Near one end of a target helix, a leucine offers a greasy foothold with an arginine right beside it, so a binder here has to satisfy both oil and charge. The target is a transcriptional regulator with an XRE-family helix-turn-helix domain, from Methylobacteriaceae; such domains typically bind DNA. The binder is a nanobody, and both chains are numbered sequentially.

The target reads: MTPDDFKAWRLALGFSQQEAADRLGVSRGSVENYERGHRREDHRPVEIPLPIERSCQAVALEEADKRGDVKLLTGELKARVLRMSELLRERKVKA
The starting nanobody, the first template, reads: QVQLQESGGGLVQPGGSLRLSCAASGTSFSDRYLGWYRQAPGKERELVASILSDGTTIYAESVEGRFTISRDNVKNTLYLQMNSLKPEDTAMYYCRDIDGDSWGQGTQVTVSS

Co-folded model of the target and the binder:
Amino acid sequence: MTPDDFKAWRLALGFSQQEAADRLGVSRGSVENYERGHRREDHRPVEIPLPIERSCQAVALEEADKRGDVKLLTGELKARVLRMSELLRERKVKA
Amino acid sequence: QVQLQESGGGLVQPGGSLRLSCAASGTSFSDRYLGWYRQAPGKERELVASILSDGTTIYAESVEGRFTISRDNVKNTLYLQMNSLKPEDTAMYYCRDIDGDSWGQGTQVTVSS
């Protein structure tokens, strides 16, 4: 997950940086670093941790469900949701 | 410190149109991430539309094709053109400077026959 991917995720959901931080369980400063791609004070590179990437996907799924807005599902998350929907439909048909 | 004031709400019949305005004071909109949100009774506040500083627009699925967000950087004003209004669009509508985390007071839109 790149800094640009993270910012696109936040903007698509209509979140402020603080709201994104609250939903991900991190500080606002962490969100700022993820979107910048490095720390402000020492310019060290910041990678977005895999747990954070997974949390972004979970939040997008929750908001898509709550809002009824499937456009919030993108990439691998969308592909996975489509596969699971088909599996659930097959189970329902066989019941 | 930015101050936001919505206007243009009111009572309208289904199929009607309204144009909401949000005037800002204390800062320029020109580099801001701006949005319209709404809150119906008993529901959480939800994003309706947003506009980035580069003019890119994002719409909630429920309003896409019916609502148009725009900005006038000269007048320092954000707009929401609402066409083909439905009873489910009834809500308090809020203007927001999203990055500044500033909200207007809201303007009521009521769509009823």
């Amino acid at each position: 997950m790149t800094p640009d991917d993270f910012k696109a995720w936040r903007l698509a959901l209509g979140f402020s940086q603080q709201e994104a931080a609250d939903r991900l369980g991190v500080s606002r400063g962490s969100v700022e670093n993820y979107e910048r791609g490095h720390r402000r004070e020492d310019h060290r590179p910041v990678e977005i941790p895999l747990p954070i990437e997974r949390s972004c996907q979970a939040v997008a799924l929750e908001e898509a469900d709550k809002r009824g807005d499937v456009k919030l599902l993108t990439g691998e998350l969308k592909a996975r949701v489509l596969r699971m929907s088909e599996l659930l439909r097959e189970r329902k048909v066989k019941a | 410190q930015v101050q936001l004031q919505e206007s243009g709400g009111g009572l309208v019949q289904p199929g009607g149109s309204l144009r909401l305005s949000c005037a800002a004071s204390g800062t320029s909109f020109s580099d801001r991430y701006l949005g319209w949100y709404r809150q119906a009774p008993g529901k959480e506040r939800e994003l309706v539309a947003s506009i980035l500083s580069d003019g890119t627009t994002i719409y909630a699925e429920s309003v896409e094709g019916r609502f148009t967000i725009s900005r006038d950087n000269v007048k320092n004003t954000l707009y929401l053109q609402m066409n083909s209004l439905k009873p489910e669009d009834t809500a308090m509508y809020y203007c927001r400077d999203i990055d500044g985390d500033s909200w207007g007071q809201g303007t009521q839109v009521t769509v009823s026959s």

Every structure and every binding outcome described here is computed from modelled complexes, not measured.

That leucine is target L11, and its neighbour is target R10. In the starting model, binder Y33 and L52 pack on L11, while binder D99 pairs with R10 and binder R96 with target E19. At the edge, binder framework residues E44 and E64 form salt bridges with target K66 and K71. Each trial below alters the current template, and a variant replaces it only if it ranks better.

What happens when Y33M/D99R changes CDR1 and CDR3 together? Y33 packs on target L11 and hydrogen-bonds to its backbone; D99 holds a salt bridge with target R10. The variant ranks worse in predicted affinity, so the template stays. The model gives no dependable placement for either new side chain. A likely factor is charge: R99 would bring a positive group towards the positive R10.

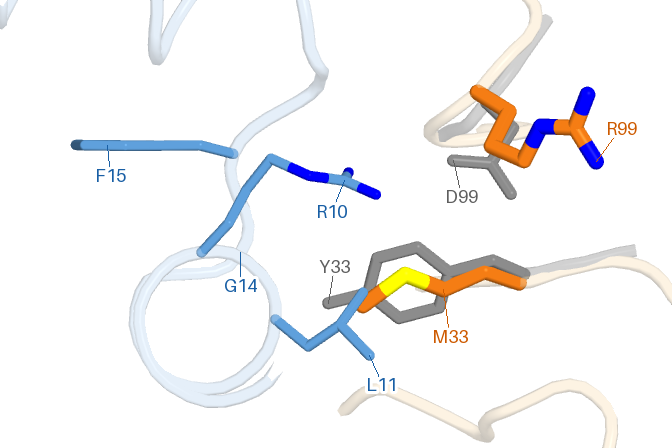
Y33M/D99R laid onto the template's pose, with the old side chains gray, the new ones orange and target residues R10, L11, G14 and F15 blue. Dashes in these pictures mark polar contacts in a single prediction; the text counts only contacts that most of the models share.

Does Y33I/D99G do better at the same two positions, where the tyrosine meets target L11 and the aspartate meets target R10? It also ranks worse in predicted affinity, and the template is kept. Neither new residue has a contact that can be read reliably. Glycine has no side chain with which to replace the lost charge, which may contribute.

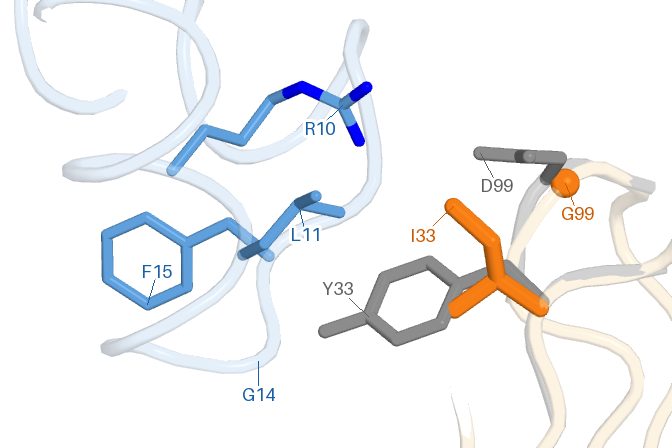
Y33I/D99G laid onto the template's pose, near target R10, L11, G14 and F15.

How does I58L/R96K fare, given that I58 in CDR2 only grazes target L11 and A12, while R96 in CDR3 forms a salt bridge with target E19? Predicted affinity decreases, and the template is unchanged. The new contacts are too uncertain to interpret. Lysine is still positive, so net charge alone does not explain the result.

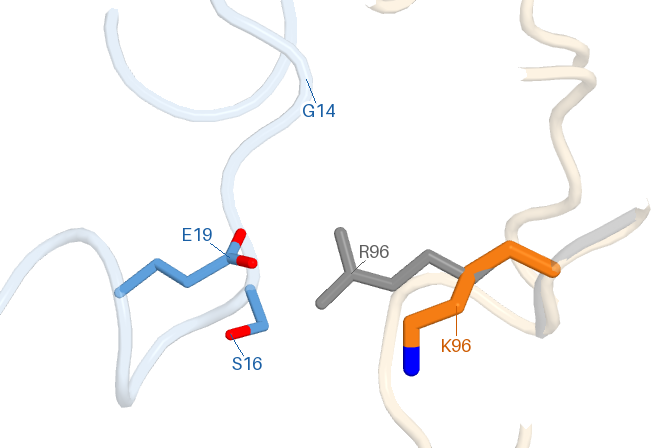
R96K laid onto the template's pose, with target G14, S16 and E19.

Can the CDR3 loop manage without its two charges? R96V/D99Q tests this, replacing the partners of target E19 and R10 respectively. The variant ranks worse in predicted affinity and is not carried forward. No trustworthy contacts emerge for V96 or Q99. Both are uncharged, so neither can rebuild the salt bridge it replaces, a plausible reason for the drop.

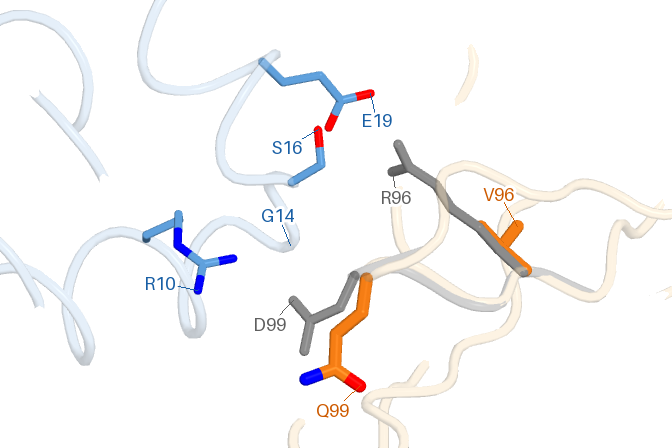
R96V/D99Q laid onto the template's pose, with target R10, G14, S16 and E19.

What if the tyrosine on target L11 becomes acidic, while the arginine facing target E19 becomes lysine, as in Y33E/R96K? Predicted affinity decreases, and the template holds. The model leaves both new side chains unresolved. Placing a charged glutamate where a ring packed against leucine is probably unfavourable.

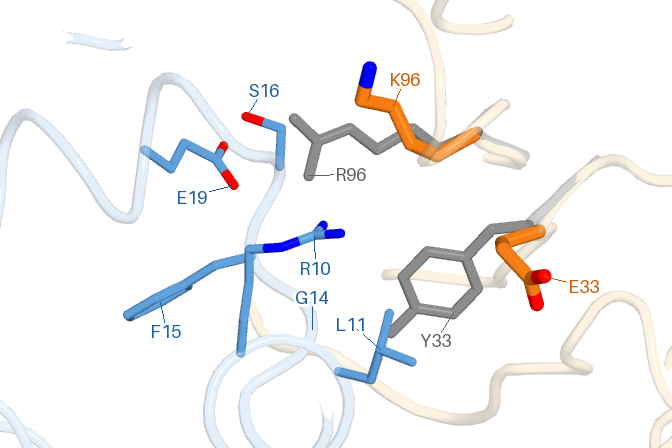
Y33E/R96K laid onto the template's pose, with target R10, L11, G14, F15, S16 and E19.

Y33F/Y59L removes a hydroxyl in CDR1 and a whole ring in CDR2. Y33 packs on and hydrogen-bonds to target L11; Y59 uses its own backbone to hydrogen-bond to target K71. Which way does the ranking move? The variant ranks better in predicted affinity and becomes the template. F33 packs on target L11 and G14, and L59 keeps the backbone bond. Binder E61 gains a salt bridge with K71 but loses its bond to the backbone of target V70. Phenylalanine probably suits the greasy leucine, though the trial cannot separate the two substitutions.

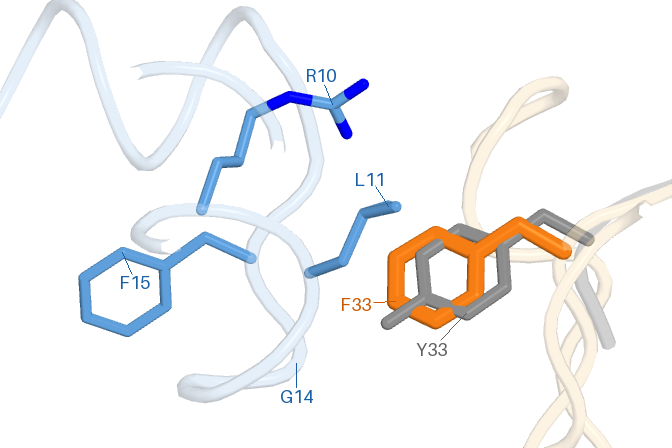
Y33F beside target R10, L11, G14 and F15.

Would S50Q/R96Y improve this template? S50 in CDR2 has no steady target contact, whereas R96 pairs with target E19. The variant ranks far worse in predicted affinity and is dropped. Neither replacement settles into a dependable position. Tyrosine lacks arginine's positive charge, so the loss of the pairing with E19 is a reasonable suspect.

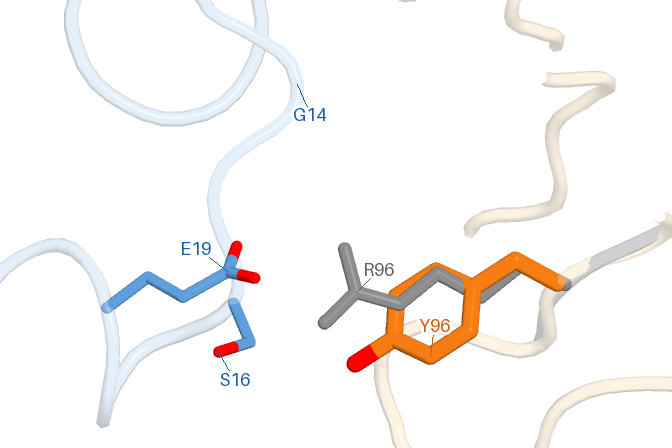
R96Y laid onto the template's pose, with target G14, S16 and E19.

What does F29L/I58Q do, when F29 in CDR1 makes no steady contact and I58 merely grazes target L11 and A12? The variant ranks better in predicted affinity and is carried forward. L29 still has no steady contact, but the side chain of Q58 hydrogen-bonds to the backbone of target L11. Glutamine's polar amide, able to form a bond that isoleucine cannot, may help; a contribution from F29L is not excluded.

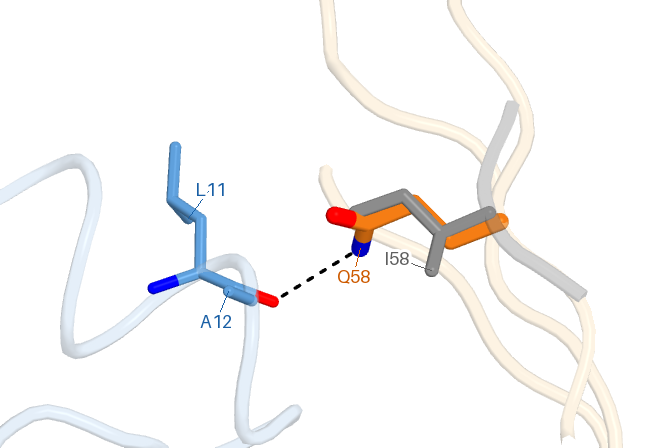
I58Q beside target L11 and A12.

Is an aromatic ring still needed over the leucine? F33N/G100K replaces F33, which packs on target L11 and G14, and also changes G100, a CDR3 residue without a steady contact. Predicted affinity increases, and this variant is the new template. N33 still packs on L11, while K100 touches nothing steadily. Elsewhere, Q58 shifts its bond to the backbone of target A12 and packs there, L47 packs on G14, and I98 no longer packs on target S16. Asparagine is smaller and more polar, but these contacts do not show which substitution matters.

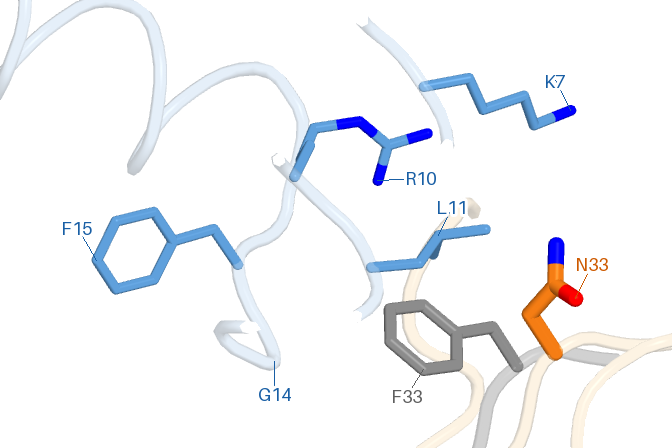
F33N beside target K7, R10, L11, G14 and F15.

Now consider L52R/I98V, which alters two residues that both pack on target L11, one in CDR2 and one in CDR3. Is the trade worthwhile? The variant ranks worse in predicted affinity, so the template remains. R52 hydrogen-bonds to the backbone of target A8 instead of packing on L11; V98 still packs on L11, but L47 loses G14. Giving up a greasy contact for a charged side chain probably costs more than the new bond returns.

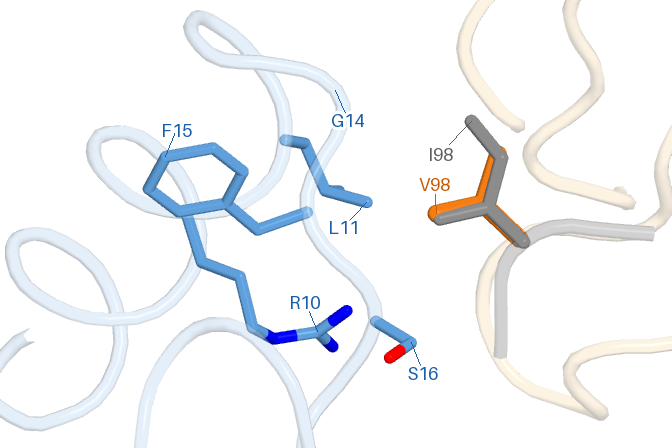
I98V beside target R10, L11, G14, F15 and S16.

What follows from N33F/I98H, when both original residues pack on target L11? The variant ranks far worse in predicted affinity, and the template survives. Neither F33 nor H98 can be placed with assurance. Histidine is more polar than isoleucine and so perhaps a poorer match for leucine.

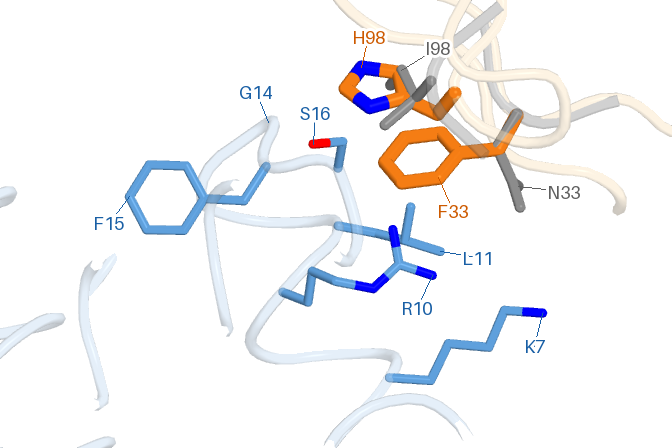
N33F/I98H laid onto the template's pose, with target K7, R10, L11, G14, F15 and S16.

D101 in CDR3 packs on target S16 but sits near the like-charged E19, while D99 pairs with target R10. Does D99Q/D101P relieve a problem or create one? It ranks far worse in predicted affinity and is set aside. The new contacts cannot be trusted. Neutral Q99 cannot replace the salt bridge to R10, which may outweigh any relief near E19.

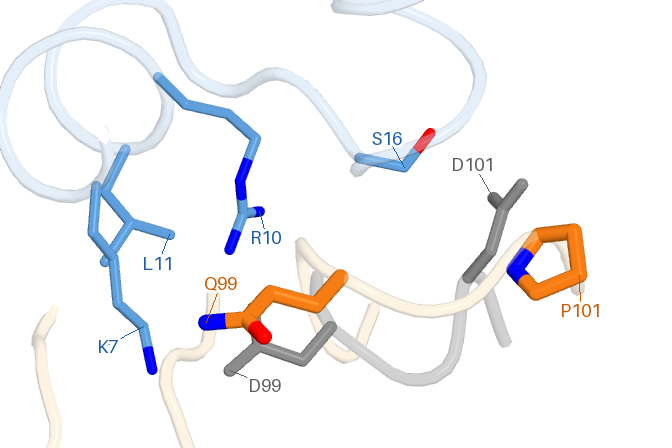
D99Q/D101P laid onto the template's pose, with target K7, R10, L11 and S16.

R96 now bonds to the backbone of target G14 as well as pairing with E19, and I98 packs on target L11. Can R96K/I98V preserve those roles with gentler changes? Predicted affinity decreases, and the template stays. K96 only brushes target S16, though V98 packs on L11 and G14, and D101 gains a bond to S16 and a salt bridge with target R28. Lysine carries the charge but has fewer hydrogen-bonding groups than arginine, a possible reason.

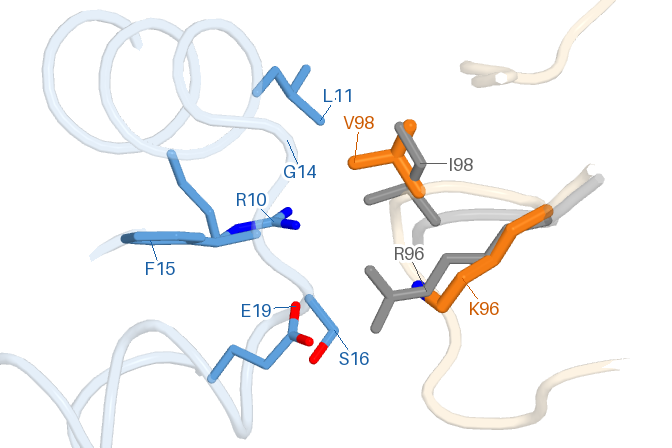
R96K/I98V beside target R10, L11, G14, F15, S16 and E19.

N33Y/L59Y restores the starting residues at two positions. N33 packs on target L11, and L59 bonds through its backbone to target K71. Does the template tolerate the return? It ranks far worse in predicted affinity and is rejected. Neither tyrosine has a clear modelled contact. Tyrosine is bulkier than either residue it replaces, so crowding is possible but not shown.

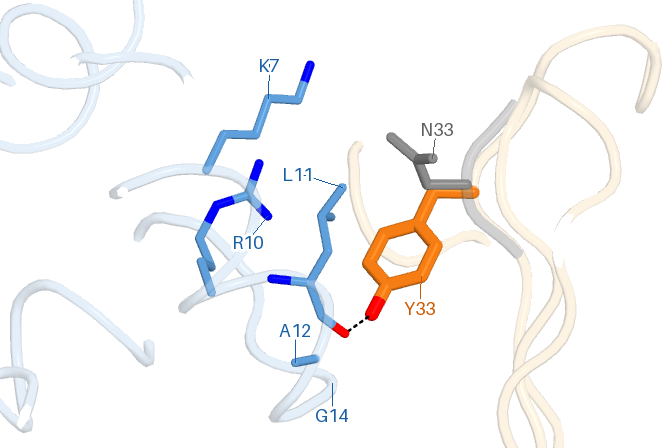
N33Y near target K7, R10, L11, A12 and G14.

With L59V/D99V, valine replaces both the residue whose backbone reaches target K71 and the acid paired with target R10. What is the effect? The variant ranks far worse in predicted affinity, leaving the template in place. Neither valine's contacts are reliably defined. V99 has no charge to offer R10, a likely part of the loss.

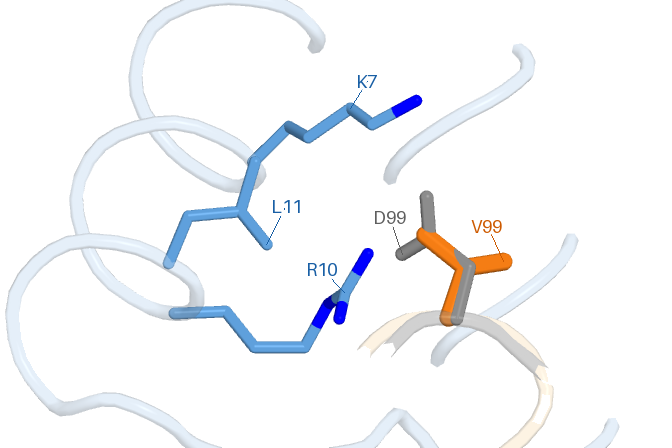
D99V laid onto the template's pose, with target K7, R10 and L11.

Could L59E/I98T work, adding an acid near target K71 while trimming the isoleucine that packs on target L11? Predicted affinity decreases greatly, and the template stands. E59 makes only glancing contact with target D69 and K71, T98 is similarly loose around R10, L11, F15 and S16, and L47 loses G14. Threonine is more polar than isoleucine, which may weaken its hold on the leucine.

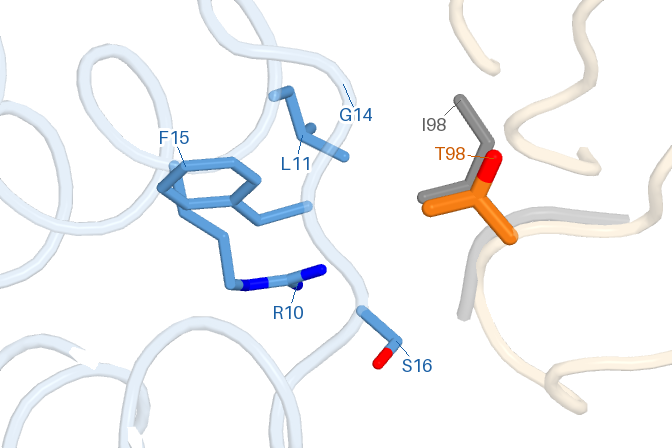
I98T beside target R10, L11, G14, F15 and S16.

Finally, what becomes of N33F/R96N, where N33 packs on target L11 and R96 engages target G14 and E19? The variant ranks far worse in predicted affinity, and the template is retained. The model supports no firm contacts for either replacement. N96 is uncharged and cannot restore the salt bridge with E19, a probable contributor.

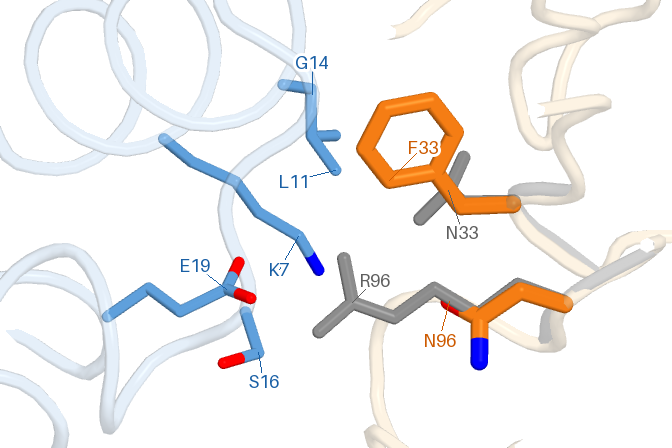
N33F/R96N laid onto the template's pose, with target K7, L11, G14, S16 and E19.

The best design is therefore the template set by F33N/G100K, which also carries F29L, I58Q and Y59L. It ranks far better than the start in predicted affinity, with a confidently modelled interface.
The final nanobody reads: QVQLQESGGGLVQPGGSLRLSCAASGTSLSDRNLGWYRQAPGKERELVASILSDGTTQLAESVEGRFTISRDNVKNTLYLQMNSLKPEDTAMYYCRDIDKDSWGQGTQVTVSS

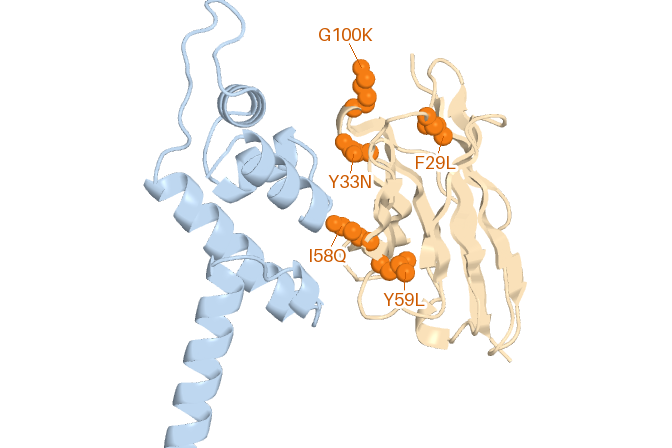
The whole final complex, with the target pale blue, the binder pale orange and the side chains that differ from the start shown as orange spheres.

What does this target want from a binder? The predictions favor greasy side chains over target L11: leucine at binder 52 and isoleucine at 98, with arginine at 52 and valine, histidine or threonine at 98 all appearing in lower-ranked variants. They favor asparagine at 33 in the final context, although phenylalanine was part of an earlier gain. They also favor opposite charges in CDR3: arginine at 96 for target E19 and aspartate at 99 for target R10. Every tested replacement at either position belongs to a variant that ranks worse, including lysine at 96. Glutamine at 58 suits the exposed backbone near target A12, and leucine at 59 is the best choice seen, even though its bond to K71 comes from the backbone. What to avoid is losing the charge at 99, reversing it, or assuming that any positive residue can stand in for R96. Since every trial pairs two substitutions, these remain preferences of whole variants, not proven effects of single residues.